The starting design was a 126-residue nanobody that rested all three CDR loops on a largely helical surface of its target, an HPt domain-containing protein from a Rhodospirillaceae bacterium.

Target sequence: MASEPGPAIDLDHLGIYTQGNRDLELELLTMFLPNAQGYVDAMAEQAEVVHDSEAWWMSAHSLKGVSLGVGAGQLAELAEAAELLRDGAAHRRQEQIAALRSALERVRRFVAELG

Starting nanobody: QVQLVESGGGLVQAGDSLRLSCAASGRIFIYFPSGWFRQALGKEREFVAVIDWDGDITYYTDSVKGRFTISRDNAKNTVYLQMNSLKPEDTAVYYCARSLFFFPGKVRAEDQYNYWGQGTQVTVSS

In silico complex, binder last:
Amino acid sequence: MASEPGPAIDLDHLGIYTQGNRDLELELLTMFLPNAQGYVDAMAEQAEVVHDSEAWWMSAHSLKGVSLGVGAGQLAELAEAAELLRDGAAHRRQEQIAALRSALERVRRFVAELG
Amino acid sequence: QVQLVESGGGLVQAGDSLRLSCAASGRIFIYFPSGWFRQALGKEREFVAVIDWDGDITYYTDSVKGRFTISRDNAKNTVYLQMNSLKPEDTAVYYCARSLFFFPGKVRAEDQYNYWGQGTQVTVSS
């Protein structure tokens, strides 16, 4: 599942596209964080009685895309694993949400120390 | 520094087809949702179509469903709008836009888009 612990954000990846512009990197990451949190929160708010597997998958799929975009490798891997859980057991989805929250906190701390 | 450039607009007859292209100057855009909006003279800009980062999810405004197709080629960092069976009411300036996020209930609202092109004119004569 989680491979090796890499940096929270791959700055070499992000720097290729931002040409090393730190202000642009911070702007993108500052917009990324609350929206990534929104995807995770949307997944967590699924009704316990009624799971909407399409809504789950769409949030996980979108989180994967934006995570790849900013170089958040761990989040992207966990979002991909979340996609596979769309029809899985509820306790597996709850464990995945906890993992996603932990990985997102790593990114938040990284961004706070970068700025 | 980051730019979206539309091309492919022009003057055509009703029933004709056009293909619009939107090229982006930064490769980070290949991971983000992309949309097309249009603005007819004297009207507010309206949503036309959107595609997610890898093309798996699309939405269209009702008036273009079955006639317009949004697609993307991430190797070229380009998004397309294929417009078939054009009608005079499709006459507008067409804008491409990129968003950082894909929430289905919000993706139609223009304030969800962070980057915009300059627009390309499409004119459909009867």
């Amino acid at each position: 599942m989680a491979s090796e612990p890499g940096p929270a954000i791959d700055l070499d990846h992000l720097g290729i596209y931002t040409q090393g512009n730190r202000d642009l990197e911070l702007e993108l990451l500052t917009m990324f964080l609350p929206n990534a949190q929104g995807y995770v929160d949307a997944m967590a708010e699924q009704a316990e009685v009624v799971h909407d597997s399409e809504a789950w998958w769409m949030s996980a799929h979108s989180l994967k895309g934006v995570s790849l975009g900013v170089g958040a490798g761990q989040l992207a891997e966990l979002a991909e694993a979340a996609e596979l859980l769309r029809d899985g057991a509820a306790h597996r989805r709850q464990e995945q949400i906890a993992a996603l929250r932990s990985a997102l906190e790593r990114v938040r701390r990284f961004v706070a120390e970068l700025g | 520094q980051v730019q979206l450039v539309e091309s492919g607009g022009g003057l055509v007859q009703a029933g004709d087809s056009l293909r619009l292209s939107c090229a982006a100057s930064g490769r980070i855009f290949i991971y983000f949702p992309s949309g097309w909006f249009r603005q007819a003279l004297g009207k507010e800009r309206e949503f036309v179509a959107v595609i997610d980062w890898d093309g798996d999810i699309t939405y269209y405004t009702d008036s273009v469903k079955g006639r317009f197709t949004i697609s993307r080629d991430n190797a070229k960092n380009t998004v397309y709008l294929q417009m078939n069976s054009l009608k005079p009411e499709d006459t507008a300036v067409y804008y491409c836009a990129r968003s950082l996020f894909f929430f289905p209930g919000k993706v139609r609202a223009e304030d969800q888009y962070n980057y915009w092109g300059q627009g390309t004119q499409v004119t459909v004569s009867s």

All structures and binding effects described here were computed; none was measured. Numbering runs sequentially along each chain rather than by an antibody scheme.

In CDR1, Arg27, Ile28 and Tyr31 lay across target Tyr17, Leu68 and Gly69. In CDR2, Asp52, Trp53 and Asp54 hydrogen-bonded to target His61, while Ile57 rested on target Trp57 and Met58. CDR3 residues Leu100 to Pro104 covered target Met31, Asn35, Gly38, Tyr39 and Met58. Each round mutated the working design, the best nanobody up to that point.

## Round 1

Before p.Asp56Gly + p.Pro104Leu, Asp56 grazed target Trp57 and His61, and Pro104 lay against target Met58. Predicted affinity rose, and both mutations were carried forward. Gly56 remained peripheral, while Leu104 reached target Tyr39 as well as Met58. The longer hydrophobic side chain may have covered this patch better, although neither mutation was tested alone.

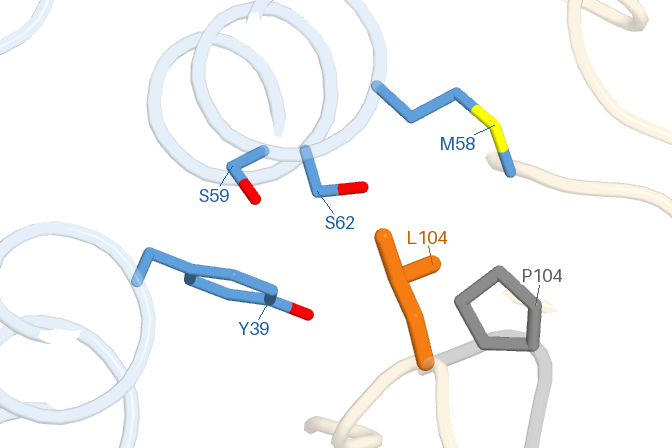
p.Pro104Leu beside target Tyr39 and Met58, with the old side chain gray, the new one orange and target residues blue. Throughout, dashed lines are the polar contacts of just the one model drawn; the discussion ignores those that don't recur across predictions.

## Round 2

In p.Phe32Met + p.Ile57Phe + p.Phe101Leu, the original Phe32 touched target Val66, Ile57 touched target Trp57, Met58 and His61, and Phe101 nestled among target Met31, Phe32, Asn35, Val66 and Val70. The combination was predicted to be detrimental to binding. Met32 had no stable contact, Phe57 lost target His61, and Leu101 lost target Val70, suggesting a looser fit at several sites.

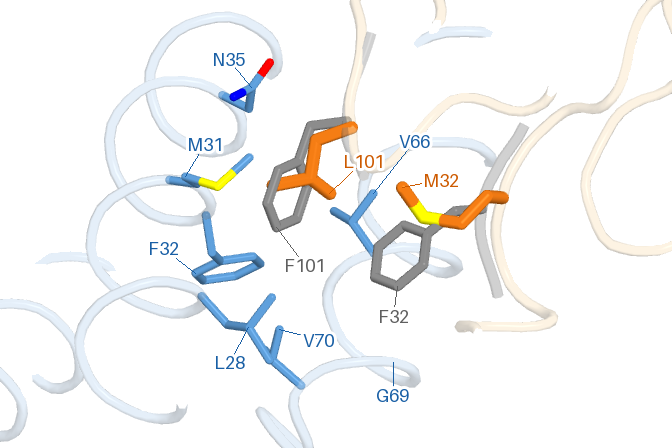
p.Phe101Leu and p.Phe32Met near target Met31, Phe32, Val66 and Val70.

## Round 3

Next came p.Ile28Thr + p.Gly56Ser + p.Ser99Ala. Ile28 brushed target Tyr17, Gly56 brushed target Trp57 and His61, and Ser99 had no lasting contact. The variant was predicted to bind about as tightly as the working design and was not retained. Ser56 settled against target Trp57 and His61, but Ile57 left that histidine, perhaps offsetting the gain.

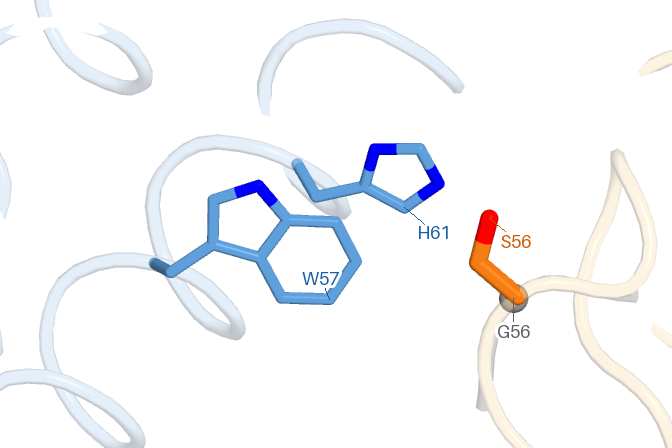
p.Gly56Ser beside target Trp57 and His61.

## Round 4

The pair p.Phe101Trp + p.Leu104Ile altered the phenylalanine in the hydrophobic pocket around target Val66 and the leucine on target Tyr39 and Met58. It seemed, in the model, to disfavor complex formation. Trp101 kept only target Met31 and Asn35, as though the indole were too bulky to enter, and Ile104 exchanged target Met58 for Ser59.

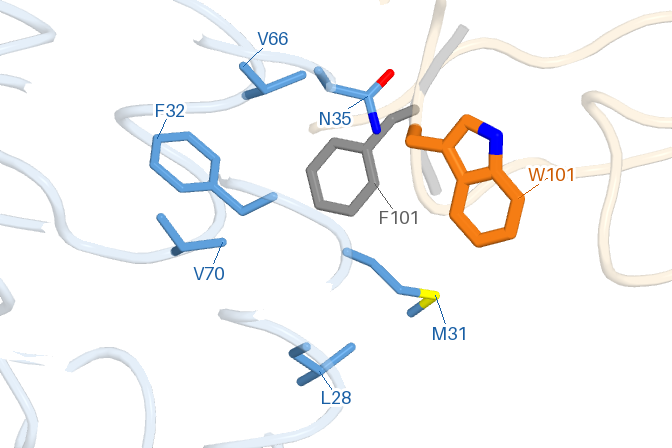
p.Phe101Trp near target Met31, Phe32, Asn35, Val66 and Val70.

## Round 5

With p.Asp52Pro + p.Tyr59Thr + p.Leu104Ile, the changes fell on a hydrogen-bond partner of target His61 and on two residues touching target Met58. Predicted affinity fell sharply, and no reliable binding arrangement emerged. Proline cannot supply the carboxylate's hydrogen bond and may have distorted CDR2, but the individual effects were unresolved.

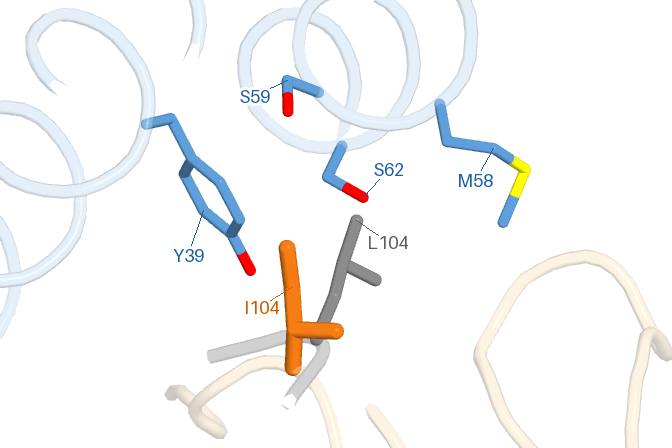
p.Leu104Ile with target Tyr39, Met58, Ser59 and Ser62.

## Round 6

Before p.Trp53Leu + p.Ile57Glu, Trp53 hydrogen-bonded to the backbone and side chain of target His61 and covered target Lys64, Gly65 and Leu68, while Ile57 met target Trp57, Met58 and His61. The pair was predicted to be strongly detrimental, and the nanobody could not be placed with confidence. Leucine lacks the indole's flat face and hydrogen-bond donor, and glutamate probably suited its nonpolar surroundings poorly.

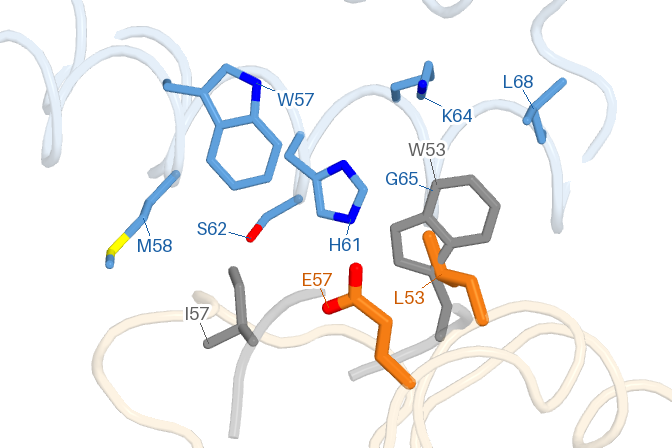
p.Trp53Leu and p.Ile57Glu near target Trp57, Met58, His61 and Leu68.

## Round 7

The mutations p.Phe101Tyr + p.Phe103Ile replaced the pocket phenylalanine and one that skimmed target Asn35 and Tyr39. A looser binder was predicted. Ile103 rested on target Asn35, but Tyr101, like tryptophan earlier, lost target Phe32, Val66 and Val70. The pocket may have had little room for an added hydroxyl.

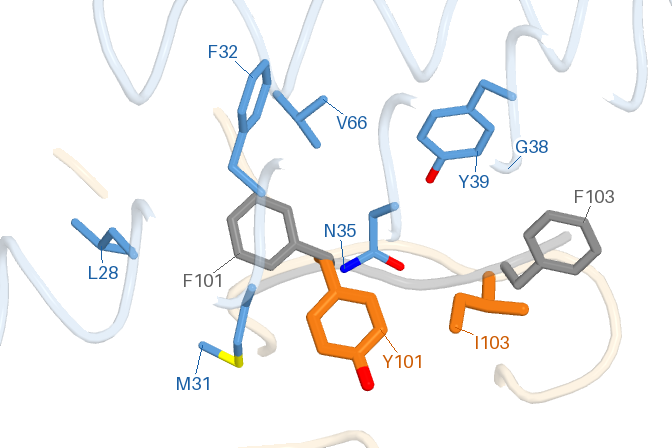
p.Phe101Tyr and p.Phe103Ile near target Met31, Phe32, Asn35 and Val66.

## Round 8

In p.Pro33Leu + p.Phe102Tyr, Pro33 had no persistent target contact, and Phe102 made a backbone hydrogen bond to target Tyr39. The pair appeared to favor the modelled complex strongly and entered the working design. Tyr102 added a backbone hydrogen bond to target Asn35, while Leu33 stayed off the interface. Either mutation could have improved the seating of CDR3; the contacts alone did not explain so large a gain.

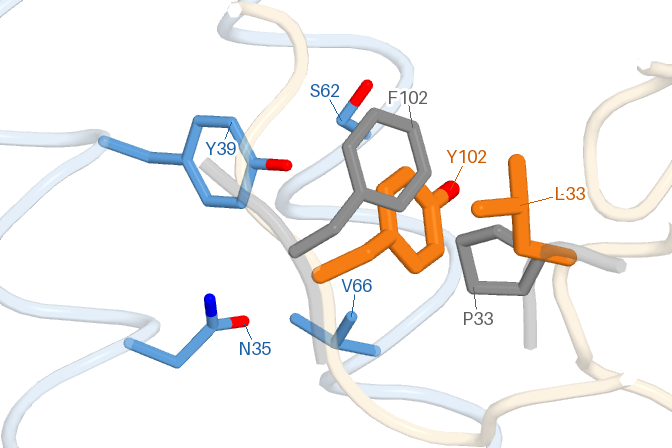
p.Phe102Tyr and p.Pro33Leu with target Asn35, Tyr39, Ser62 and Val66.

## Round 9

For p.Arg27Ile + p.Phe29Leu + p.Leu104Tyr, the outgoing residues touched target Gln19, target Tyr17, and target Tyr39, Met58 and Ser62, respectively. Predicted affinity dropped steeply. Ile27 moved to target Tyr17, Leu29 disengaged, and Tyr104 kept only target Met58. Phe101 also lost target Val70, and Tyr102 its bond to target Asn35, suggesting that the disturbance spread along CDR3.

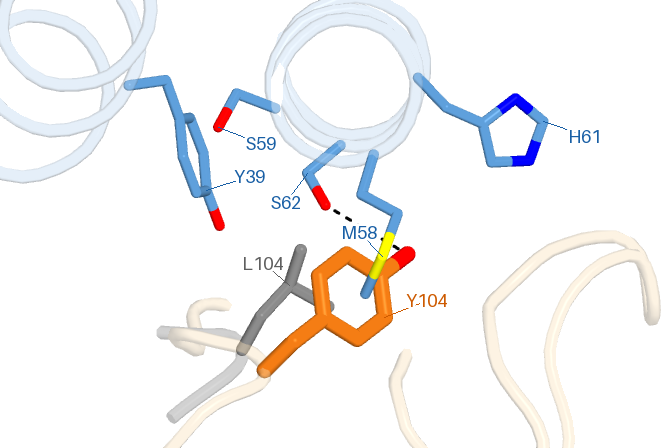
p.Leu104Tyr near target Tyr39, Met58 and Ser62.

## Round 10

The pair p.Arg27Thr + p.Tyr102Leu removed the arginine on target Gln19 and the tyrosine bonded to target Asn35 and Tyr39. It was computed to be highly detrimental to binding. Thr27 lay on target Tyr17 instead, and Leu102 kept only the bond to target Tyr39. Because these bonds involved the backbone, the ring may have helped to position the loop.

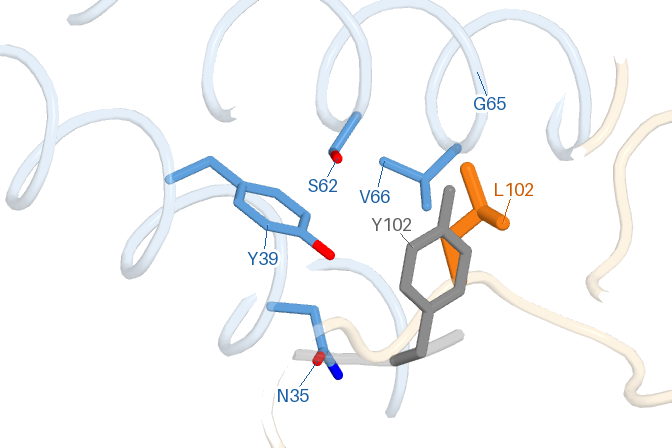
p.Tyr102Leu near target Asn35, Tyr39 and Ser62.

## Round 11

Under evaluation was p.Phe29Ile + p.Tyr102Trp + p.Leu104Phe, affecting contacts with target Tyr17, the backbone bonds of Tyr102, and the patch around target Met58. The variant was predicted to bind less tightly. Ile29 held target Tyr17, and Trp102 kept both bonds while adding target Ser62 and Val66. Phe104, however, lost target Tyr39 and Ser62, as tyrosine had, so a ring may fit poorly there.

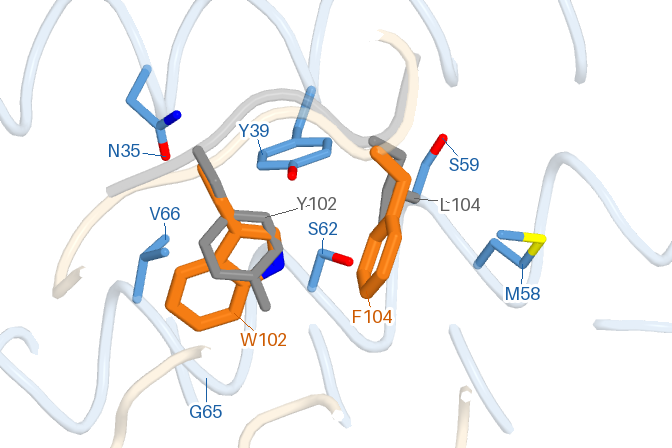
p.Tyr102Trp and p.Leu104Phe near target Asn35, Tyr39, Met58 and Ser62.

## Round 12

Before p.Trp53Thr + p.Tyr59Leu + p.Phe101Pro, Trp53 gripped target His61, Tyr59 grazed target Met58, and Phe101 filled the pocket. The predictions strongly disfavored complex formation and offered no dependable structure. Removing two extensively engaged aromatic side chains together was the likely cause.

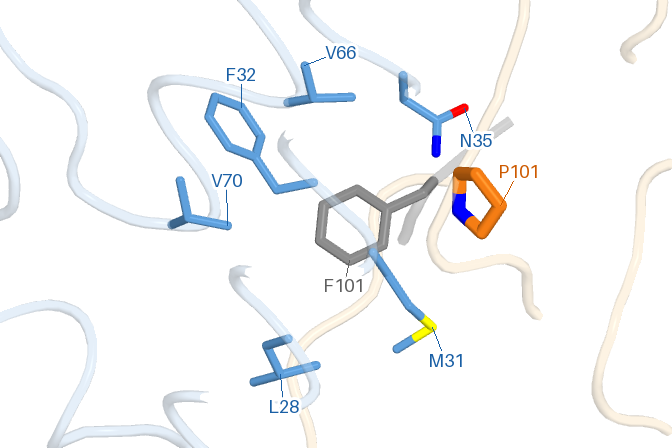
p.Phe101Pro with target Met31, Phe32, Val66 and Val70.

## Round 13

The combination p.Arg27Thr + p.Tyr102Gln again replaced the partners of target Gln19, Asn35 and Tyr39. Predicted affinity fell markedly. Thr27 shifted to target Tyr17, and Gln102 gained a hydrogen bond to target Ser62 but lost the one to target Asn35. A polar side chain apparently did no better than leucine, although p.Arg27Thr could have accounted for both losses.

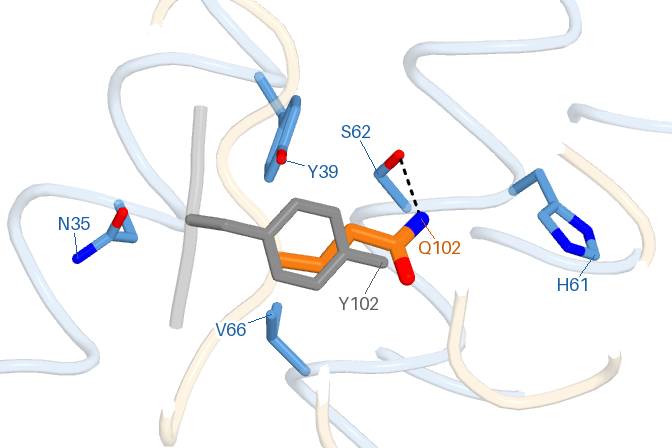
p.Tyr102Gln near target Asn35, Tyr39 and Ser62.

## Round 14

In p.Tyr102Phe + p.Leu104Ile, the tyrosine bonded to target Asn35 and Tyr39 reverted to phenylalanine, and the leucine on target Tyr39, Met58 and Ser62 became its isomer. This was predicted to be very detrimental. Phe102 preserved both backbone bonds and touched target Tyr39 and Ser62, whereas Ile104 retained only target Met58. Those bonds were evidently insufficient by themselves; the missing hydroxyl, the β-branched isoleucine, or both may have been responsible.

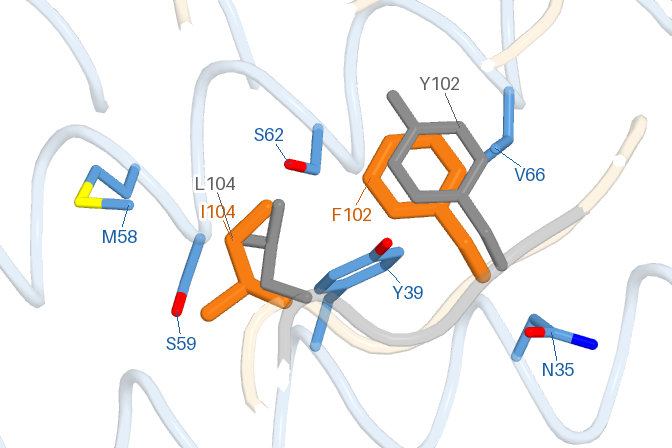
p.Tyr102Phe and p.Leu104Ile near target Asn35, Tyr39, Met58 and Ser62.

## Round 15

The pair p.Phe29Val + p.Asp54His changed a residue on target Tyr17 and a hydrogen-bond partner of target His61. A much looser binder was predicted, and it sat differently. Val29 still touched target Tyr17, but His54 moved to target Gly65 and Leu68, and Trp53 left target His61 entirely. The aspartate had probably helped to keep CDR2 in register.

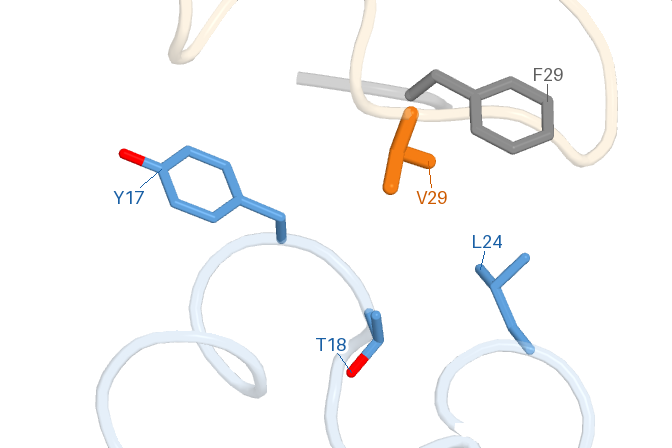
p.Phe29Val near target Tyr17, Thr18 and Leu24, with the previous binder superimposed on the new pose.

## Round 16

Before p.Ile28Thr + p.Gly56Ser + p.Ala109Glu, Ile28 skimmed target Tyr17, Gly56 skimmed target Trp57 and His61, and Ala109 lacked a stable contact. The set seemed to favor the modelled complex and was carried forward. Ser56 leaned on target His61, Thr28 remained marginal, and Glu109 found no steady partner. The first two mutations had accompanied a neutral result in round 3, so Glu109 or the changed background may have mattered; the contacts did not show how.

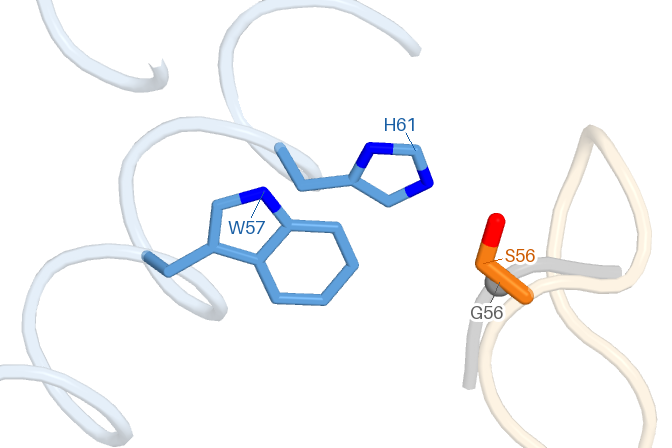
p.Gly56Ser with target Trp57 and His61.

## Round 17

For p.Tyr102Leu + p.Leu104Ile, Tyr102 now touched target Ser62 and Val66 besides making its backbone bonds, and Leu104 rested on target Met58. Predicted affinity declined sharply. Leu102 kept only the bond to target Tyr39, and Ile104 left target Met58. New backbone bonds, from Ile104 to target Tyr39 and Phe101 to target Asn35, apparently did not compensate for the lost packing.

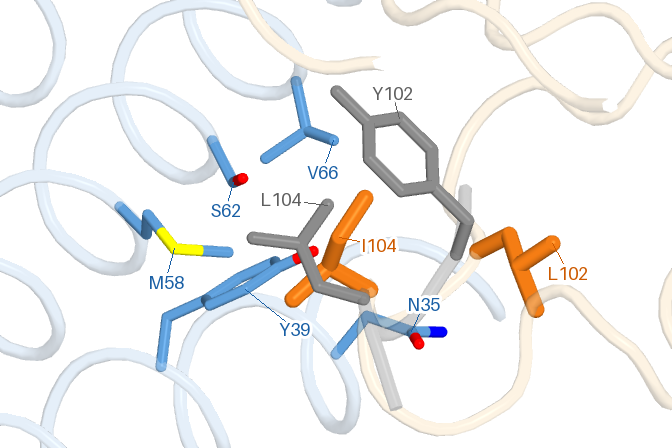
p.Tyr102Leu and p.Leu104Ile near target Asn35, Tyr39, Met58 and Val66.

## Round 18

The set p.Tyr102Phe + p.Phe103Gln + p.Leu104Ile altered the same two residues and Phe103, which lay on target Asn35 and Gly38. It was predicted to be detrimental. Phe102 lost target Val66 and the bond to target Asn35, Gln103 only grazed that asparagine, and Ile104 touched target Tyr39 and Met58. Weaker engagement of the helix bearing target Asn35 was a plausible cause.

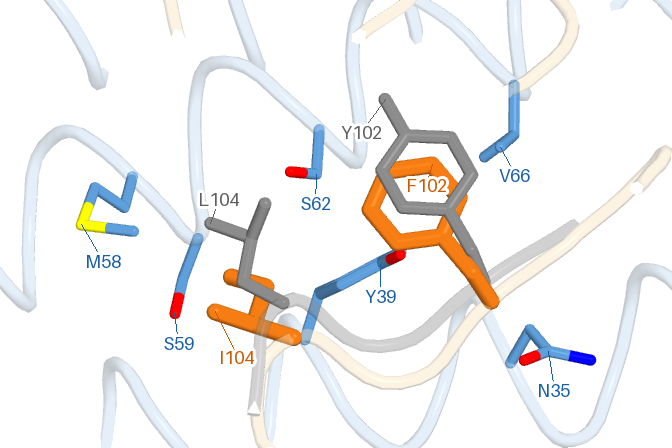
p.Tyr102Phe and p.Leu104Ile with target Asn35, Tyr39, Met58 and Ser62.

## The final design and the target's preferences

The round 16 variant was the best overall, with a confidently modelled interface and predicted binding far stronger than at the start. It carried p.Ile28Thr + p.Pro33Leu + p.Asp56Ser + p.Phe102Tyr + p.Pro104Leu + p.Ala109Glu.

Final nanobody: QVQLVESGGGLVQAGDSLRLSCAASGRTFIYFLSGWFRQALGKEREFVAVIDWDGSITYYTDSVKGRFTISRDNAKNTVYLQMNSLKPEDTAVYYCARSLFYFLGKVREEDQYNYWGQGTQVTVSS

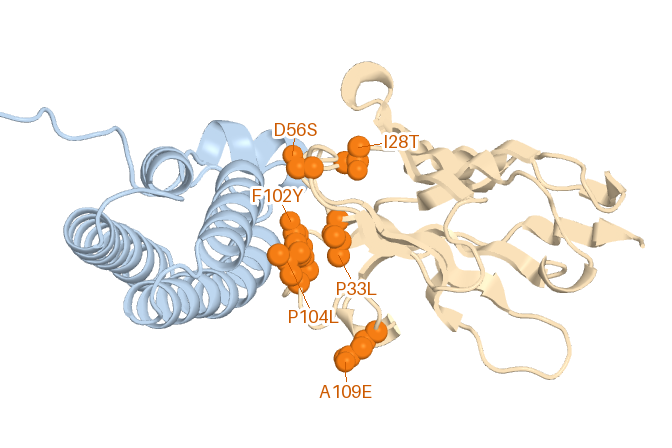
The final complex, with the target pale blue, the binder pale orange and side chains differing from the start shown as orange spheres.

Because mutations were always grouped, preferences at single positions remain inferences. The predictions favored a CDR2 in which Asp52, Trp53 and Asp54 hydrogen-bonded to target His61, with the indole spread over target Lys64, Gly65 and Leu68 and an aliphatic Ile57 against target Trp57 and Met58. In CDR3, they favored phenylalanine at 101 for the pocket lined by target Leu28, Met31, Phe32, Val66 and Val70, tyrosine at 102 with its backbone bonded to target Asn35 and Tyr39, Phe103 over target Gly38, and leucine at 104 on target Met58. In CDR1, they favored keeping Arg27 by target Gln19 and the ring of Phe29 on target Tyr17.

The predictions disfavored variants that disturbed the residues around target His61, made residue 101 larger or smaller, replaced Tyr102, or put isoleucine or an aromatic ring at 104. Peripheral positions such as 28, 33, 56 and 109 appeared more tolerant of change.